Interviewer: The target is ComF operon protein 2 from bacterium 1XD42-8, possibly just one domain of it: MRPYRNVMELLVEQQLDAMAPTLHCCMCPICRNDVIAYALNQLPPHYVVSDQGELYLKVMALDSQPATDLITAITLAVRVVSAKPRHPAQPPLTPPQAAFASDLPPTI

The starting design is a 70-residue minibinder: MDEDEAIAEAIIRLLIEVVKEIIEFIKENGGDDDAVRELRRLAKNVDDPETMRRLKSLMKNYLKRLMKKQ

Backbone model:
């Protein structure tokens, strides 16, 4: 259990991963982190200290306005990052044997 | 793809993931089988706006009780 955390980090990460197949965007570690950071800067932080508080805030984020704000921030971030990617021009593919395509750290 | 349709689909996917997290939390914290069964039943028909509203309300009320008393 973590002492405190920003639930918006968890929500953006989860939602981006769920939306990525629909968005047809690059999800390499560099692009993913850029999208997450950009989206988080568009959203107010929501800190919690408990698992119950985390889940409660996640449920509150399902209300129409917060959910739209979250998805809009991610969609905008994807558009911005996709227009100027920082990685080499080799977006990740899904080869037959890449179940866990890479656990290598991104180059920072 | 229509942007409004993509947003609606994304909201449904977020809802499903949150429901899964709450079910796992219930199982680890007392195992209220009736609550788990009801959440799973409602989650099968989230395209219905009334079902989605009921699902969100059930989750909010359950968590609110836990945060206030225990």
């Amino acid at each position: 259990m973590r002492p405190y955390r920003n639930v918006m980090e968890l929500l953006v990460e989860q939602q981006l991963d769920a939306m990525a197949p629909t968005l047809h965007c690059c999800m390499c570690p560099i692009c993913r982190n850029d999208v997450i950071a950009y989206a988080l800067n568009q959203l107010p932080p929501h800190y919690v200290v408990s698992d119950q508080g985390e889940l409660y805030l996640k449920v509150m984020a399902l209300d129409s306005q917060p959910a739209t704000d979250l998805i809009t921030a991610i969609t905008l971030a994807v558009r911005v990052v996709s227009a100027k990617p920082r990685h080499p021009a080799q977006p990740p593919l899904t080869p037959p044997q890449a179940a866990f395509a890479s656990d290598l750290p991104p180059t920072i | 793809m229509d942007e409004d349709e993509a947003i609606a689909e994304a909201i449904i996917r977020l809802l499903i993931e949150v429901v899964k997290e709450i079910i796992e939390f219930i199982k680890e914290n007392g195992g209220d089988d009736d609550a788990v069964r009801e959440l799973r039943r409602l989650a099968k028909n989230v395209d219905d706006p009334e079902t989605m509203r009921r699902l969100k309300s059930l989750m909010k009320n359950y968590l609110k009780r836990l945060m206030k008393k225990q």

Where do they meet?

Designer: On a mostly helical surface. The binder's first helix runs past target Met19, Ile71, Leu62 and Lys58, while its third covers target Leu55, Tyr56 and Val59. All structures and outcomes here are computed predictions, not laboratory measurements. Each variant is compared with the parent, the best design so far.

Interviewer: What does changing the binder's lysine 60 to leucine do?

Designer: Predicted affinity is about the same. In the third helix, Lys60 lies against target Val59 and Met60 and forms a salt bridge with Asp63. Leucine keeps the nonpolar contacts and adds target Tyr56, while binder Lys56 takes over the bridge, perhaps compensating. The parent stays.

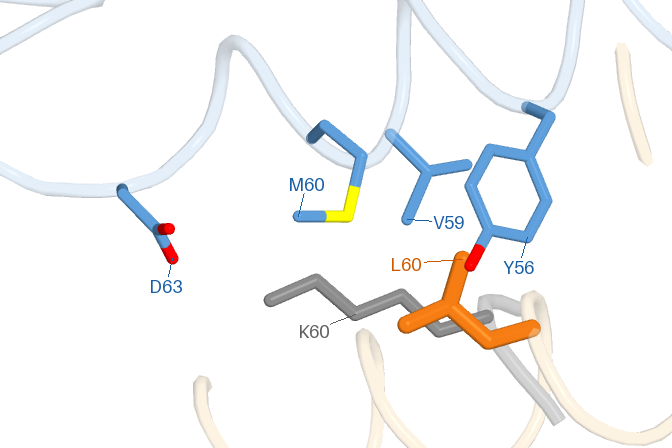
Lysine 60 to leucine near target Tyr56, Val59, Met60 and Asp63, with the old side chain gray, the new one orange and target residues blue. Each close-up shows one of several predicted models, with close polar atoms joined by dashes; the description keeps to bonds found in a majority of the models.

Interviewer: And valine 18 to alanine, in the first helix?

Designer: That is predicted to destabilize the complex. Valine rests on target Lys58 and Leu62, whereas alanine only grazes Val59. Binder Leu14 also loses target Leu62, and Ile11 loses target Ile71, so the smaller side chain may loosen the helix's fit. Valine remains.

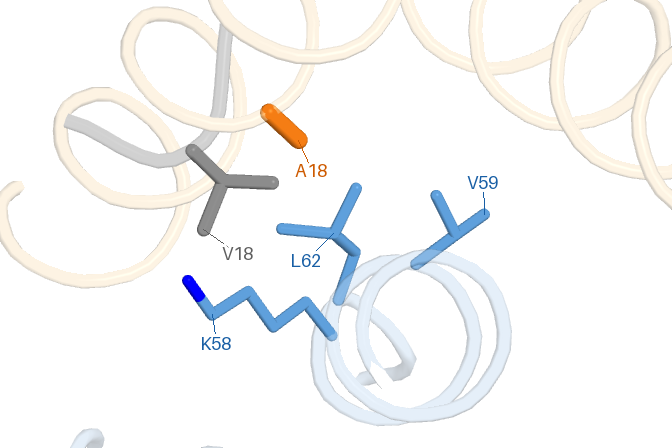
Valine 18 to alanine, with target Lys58, Val59 and Leu62.

Interviewer: How about methionine 67 to leucine?

Designer: It is computed to be neutral and is not kept. Late in the third helix, either hydrophobic side chain meets target Gln52 and Tyr56.

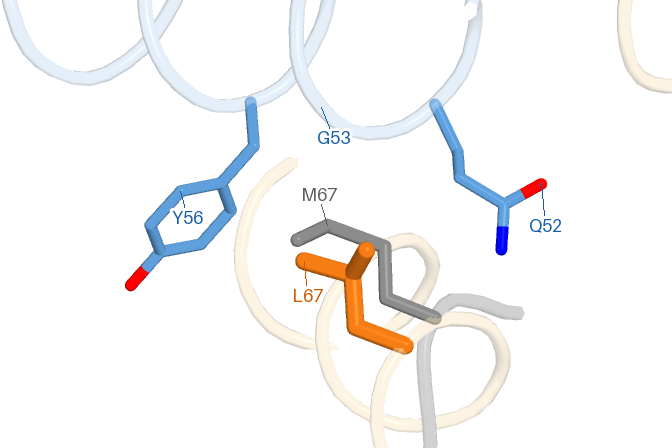
Methionine 67 to leucine, with target Gln52, Gly53 and Tyr56.

Interviewer: What happens with phenylalanine 25 to histidine?

Designer: Predicted affinity hardly moves. The first-helix phenylalanine touches target Gln52 and Leu55. The smaller, more polar ring retains only Leu55, which may be enough. The parent is unchanged.

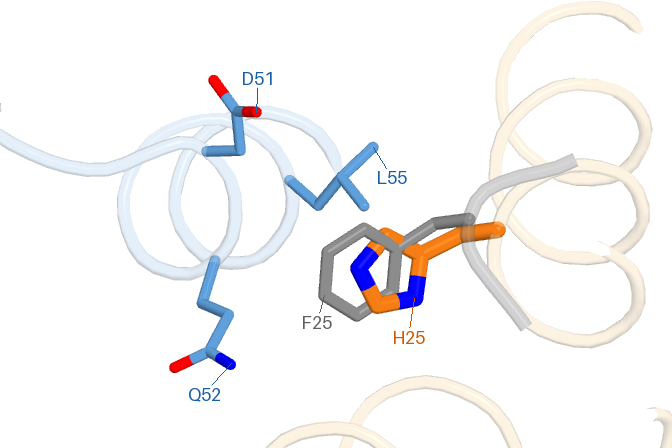
Phenylalanine 25 to histidine, with target Asp51, Gln52 and Leu55.

Interviewer: And alanine 6 to phenylalanine?

Designer: This edit is predicted to stabilize the complex. Near the start of the first helix, alanine makes no lasting contact. The ring reaches target Met19, Thr22, Leu23 and Thr75, although binder Ala10 gives up Met19. Covering this largely nonpolar patch probably explains the gain, and the variant becomes the parent.

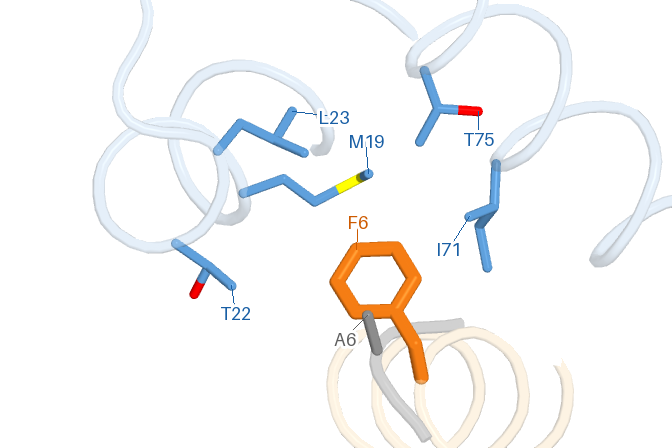
Alanine 6 to phenylalanine, with target Met19, Thr22, Leu23, Ile71 and Thr75.

Interviewer: What does methionine 67 to leucine do in this parent?

Designer: Again, predicted affinity is essentially level. Leucine preserves the contacts with target Gln52 and Tyr56, and methionine stays.

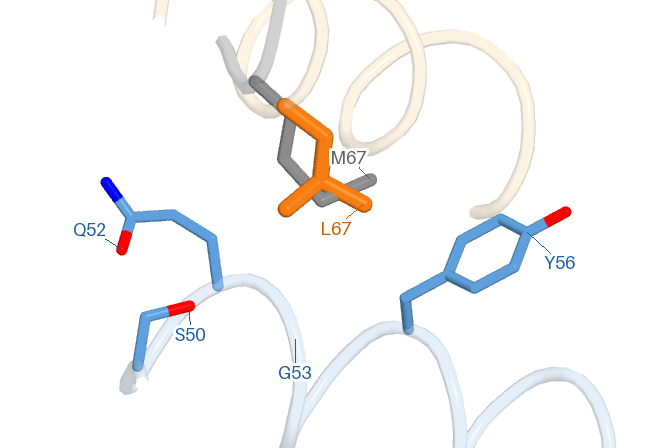
Methionine 67 to leucine, with target Ser50, Gln52, Gly53 and Tyr56.

Interviewer: How does methionine 59 to phenylalanine fare?

Designer: It is computed to be unfavorable, so it is dropped. The third-helix methionine sits on target Val59, and the ring adds Leu55 and Tyr56. However, binder Lys56 loses its hydrogen bond to the backbone of target Leu62, and binder Ile7 leaves target Ile71. A rigid ring may shift the interface even as it touches more residues.

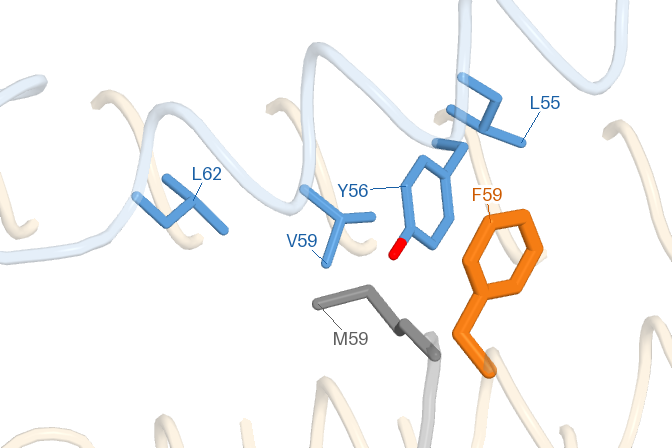
Methionine 59 to phenylalanine, with target Leu55, Tyr56, Val59 and Leu62.

Interviewer: And lysine 56 to arginine, in the same helix?

Designer: The complex is predicted to be about as stable. Both residues lie against target Leu62, but arginine trades the hydrogen bond to that residue's backbone for a salt bridge with Asp63. The exchange seems even, and lysine is retained.

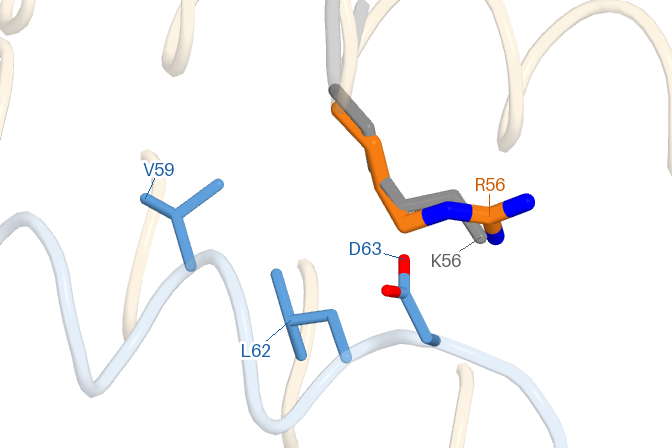
Lysine 56 to arginine, with target Val59, Leu62 and Asp63.

Interviewer: What about glutamate 21 to aspartate together with lysine 64 to glutamate?

Designer: The pair is computed to be neutral and is not adopted. In the first helix, the shorter aspartate keeps the salt bridge to target Lys58 and is no longer close to the like charge of Glu54. In the third, Glu64 touches target Tyr56 as lysine did and adds a hydrogen bond to it. Their separate effects are unknown.

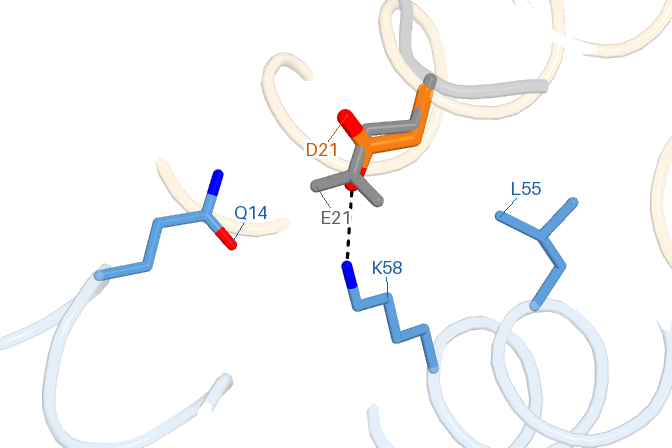
Glutamate 21 to aspartate, with target Gln14, Leu55 and Lys58.

Interviewer: And glutamine 70 to glycine?

Designer: Predicted affinity shows no real change. This tail residue only brushes target Gln52, so little is lost when glycine makes no stable contact. The parent stands.

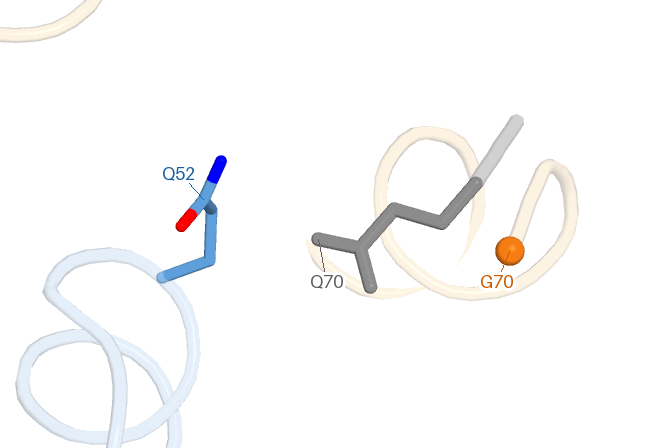
Glutamine 70 to glycine, with target Gln52.

Interviewer: What comes of methionine 59 to serine with leucine 63 to tryptophan?

Designer: Together they are predicted to destabilize the complex greatly, and both are discarded. In the parent, these third-helix residues cover target Val59, Leu55 and Tyr56. The variant cannot be placed reliably, so its contacts are unknown. Serine might leave a gap, or tryptophan might crowd the surface, but neither can be singled out.

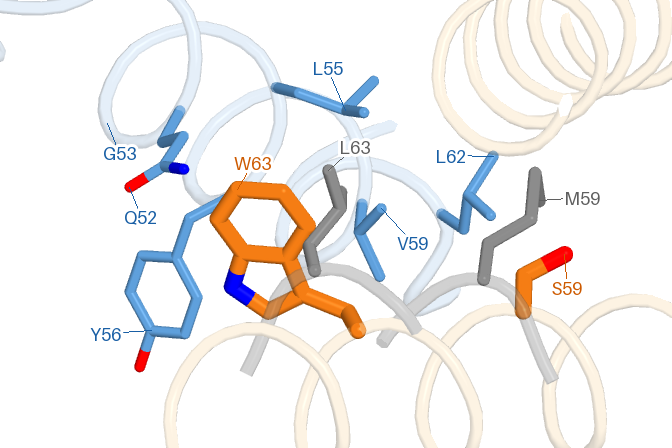
Methionine 59 to serine and leucine 63 to tryptophan, with target Gln52, Gly53, Leu55, Tyr56, Val59 and Leu62.

Interviewer: How about phenylalanine 6 to leucine?

Designer: It is computed to make little difference. Leucine holds target Met19 and Thr22 but not Leu23 or Thr75, and binder Ala10 regains Met19. A sizable hydrophobic group seems sufficient, aromatic or not. Phenylalanine stays.

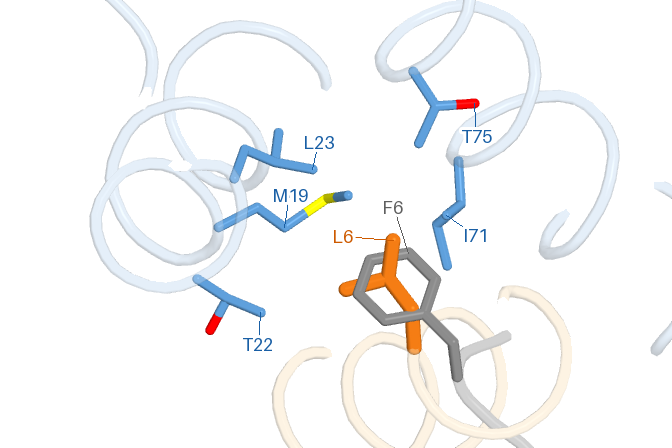
Phenylalanine 6 to leucine, with target Met19, Thr22, Leu23, Ile71 and Thr75.

Interviewer: And glutamate 21 to alanine?

Designer: Predicted affinity is lower. Alanine just skims target Leu55, and both the salt bridge to Lys58 and the nearness to Glu54 disappear. The attraction apparently outweighs the repulsion, and glutamate remains.

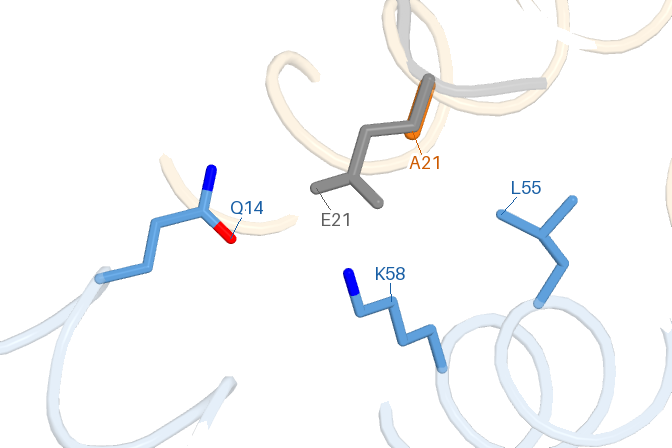
Glutamate 21 to alanine, with target Gln14, Leu55 and Lys58.

Interviewer: What about leucine 14 to isoleucine plus leucine 15 to tyrosine?

Designer: That combination is computed to be strongly unfavorable and is set aside. Both first-helix leucines rest on target Leu62, as do their replacements. Isoleucine adds target Gln15 and Ile71. Tyrosine hydrogen-bonds to the Leu62 backbone, while binder Lys56 loses its own bond there and pairs with target Asp63. These contacts do not explain so large a drop, and either edit could be responsible.

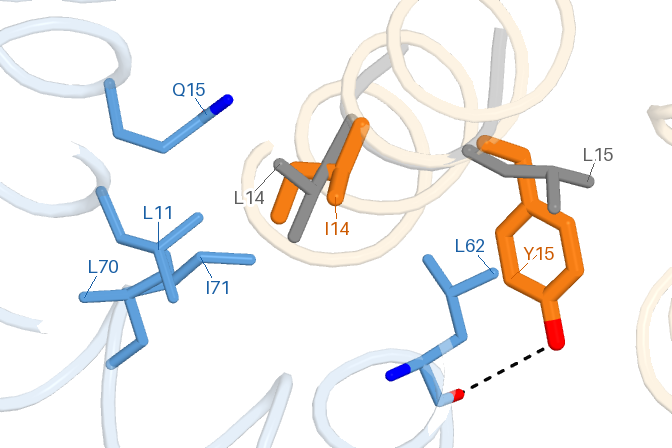
Leucine 14 to isoleucine and leucine 15 to tyrosine, with target Leu11, Gln15, Leu62, Leu70 and Ile71.

Interviewer: And isoleucine 7 to tryptophan?

Designer: Predicted affinity stays roughly where it was. This first-helix position touches target Ile71, and tryptophan extends to Thr68 and Thr72, while binder Ile11 loses target Ala67. There seems to be room for bulk but little reward, so isoleucine stays.

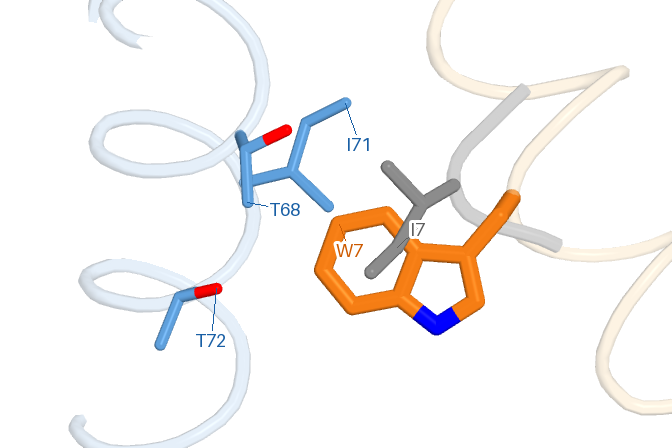
Isoleucine 7 to tryptophan, with target Thr68, Ile71 and Thr72.

Interviewer: What does isoleucine 11 to lysine do?

Designer: Predicted affinity is higher. One turn along from position 7, isoleucine lies on target Ala67 and Ile71. Lysine runs along Ala67 and Thr68, and hydrogen-bonds to Thr68 and to both the side chain and backbone of Ser64. Its carbon stem and amino tip likely suit this partly polar surface. This variant is the new parent.

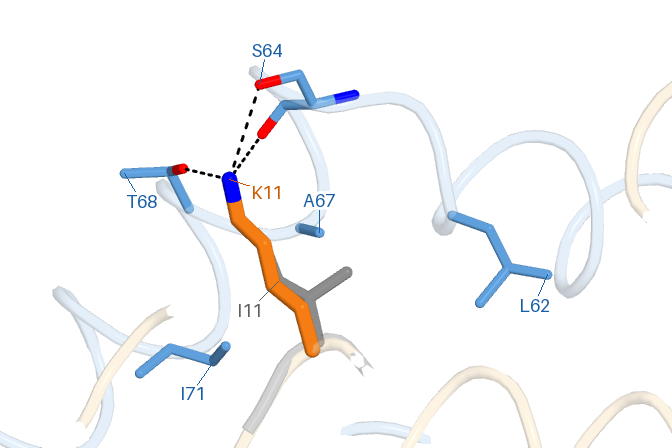
Isoleucine 11 to lysine, with target Leu62, Ser64, Ala67, Thr68 and Ile71.

Interviewer: And glutamate 21 to methionine?

Designer: The edit is computed to be unfavorable and is not carried forward. Methionine still touches target Lys58 and adds Gln14, but cannot form the salt bridge. With the alanine and aspartate variants, this suggests that charge matters more here than length.

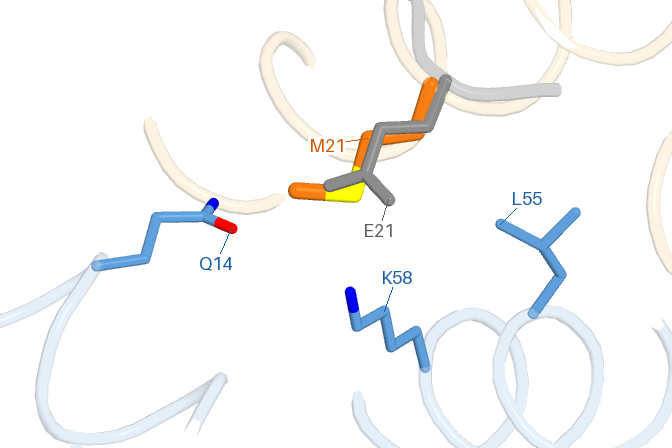
Glutamate 21 to methionine, with target Gln14, Leu55 and Lys58.

Interviewer: How about isoleucine 22 to leucine with leucine 63 to methionine?

Designer: The two are predicted to stabilize the complex, and both enter the parent. In the first helix, position 22 keeps target Leu55 but releases Val59. In the third, methionine picks up Val59 while retaining Leu55 and Tyr56. Binder Met59 also gains target Leu62, though binder Lys64 loses Tyr56. The hydrophobic side chains may fit together better, but the credit cannot be divided.

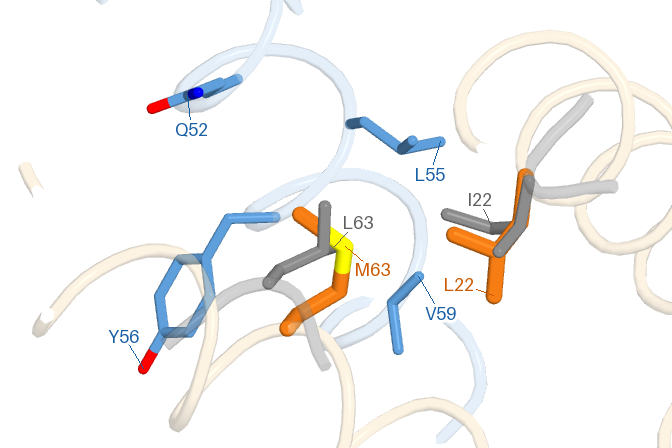
Isoleucine 22 to leucine and leucine 63 to methionine, with target Gln52, Leu55, Tyr56 and Val59.

Interviewer: And glutamate 3 to phenylalanine with methionine 59 to glutamine?

Designer: Predicted affinity is much lower, so neither is kept. Early in the first helix, glutamate has no lasting contact, and phenylalanine scarcely reaches target Thr72 and Thr75. Glutamine keeps target Val59 but swaps Leu62 for Tyr56, and binder Lys56 leaves Leu62 for Asp63. A polar amide on this hydrophobic patch is a plausible cause, though the edits are not separated.

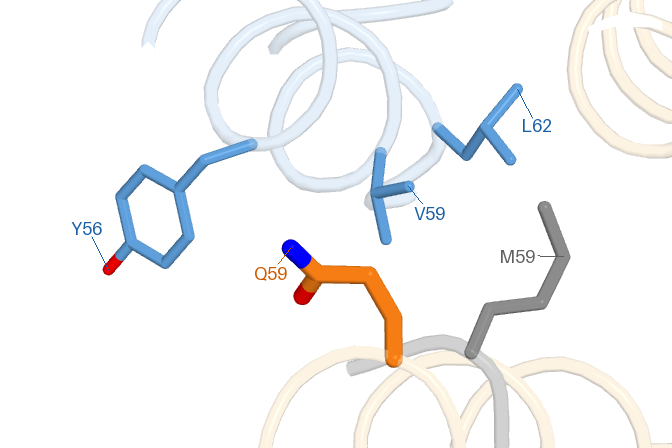
Methionine 59 to glutamine, with target Tyr56, Val59 and Leu62.

Interviewer: Which design is best overall?

Designer: The one combining alanine 6 to phenylalanine, isoleucine 11 to lysine, isoleucine 22 to leucine and leucine 63 to methionine. Its predicted affinity is much higher than the starting design's, and its interface is modelled with confidence. The sequence is: MDEDEFIAEAKIRLLIEVVKELIEFIKENGGDDDAVRELRRLAKNVDDPETMRRLKSLMKNYMKRLMKKQ

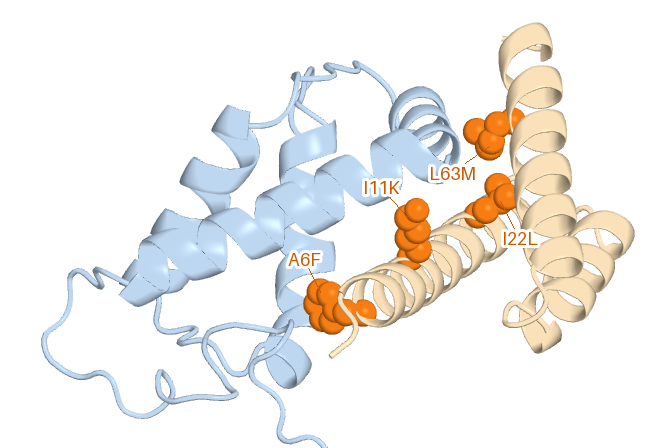
The whole final complex, with the target pale blue, the binder pale orange and side chains that differ from the start as orange spheres.

Interviewer: What does this target want from a binder?

Designer: The predictions favor medium-sized hydrophobic residues over target Leu55, Tyr56, Val59 and Leu62, supplied by binder Leu14, Leu15, Val18, Met59 and the pairing of Leu22 with Met63. Around them, they favor phenylalanine or leucine at position 6 against target Met19 and Thr22, lysine at 11 for target Ser64 and Thr68, and an acidic residue at 21 for target Lys58. Binder positions 7, 25, 56, 60, 67 and 70 tolerate the replacements tried.

The predictions argue against shrinking position 18 to alanine, removing the charge at 21 or putting phenylalanine at 59. Polar residues at 59, tryptophan at 63, isoleucine at 14 and tyrosine at 15 also call for caution, although each appears only within a pair of edits.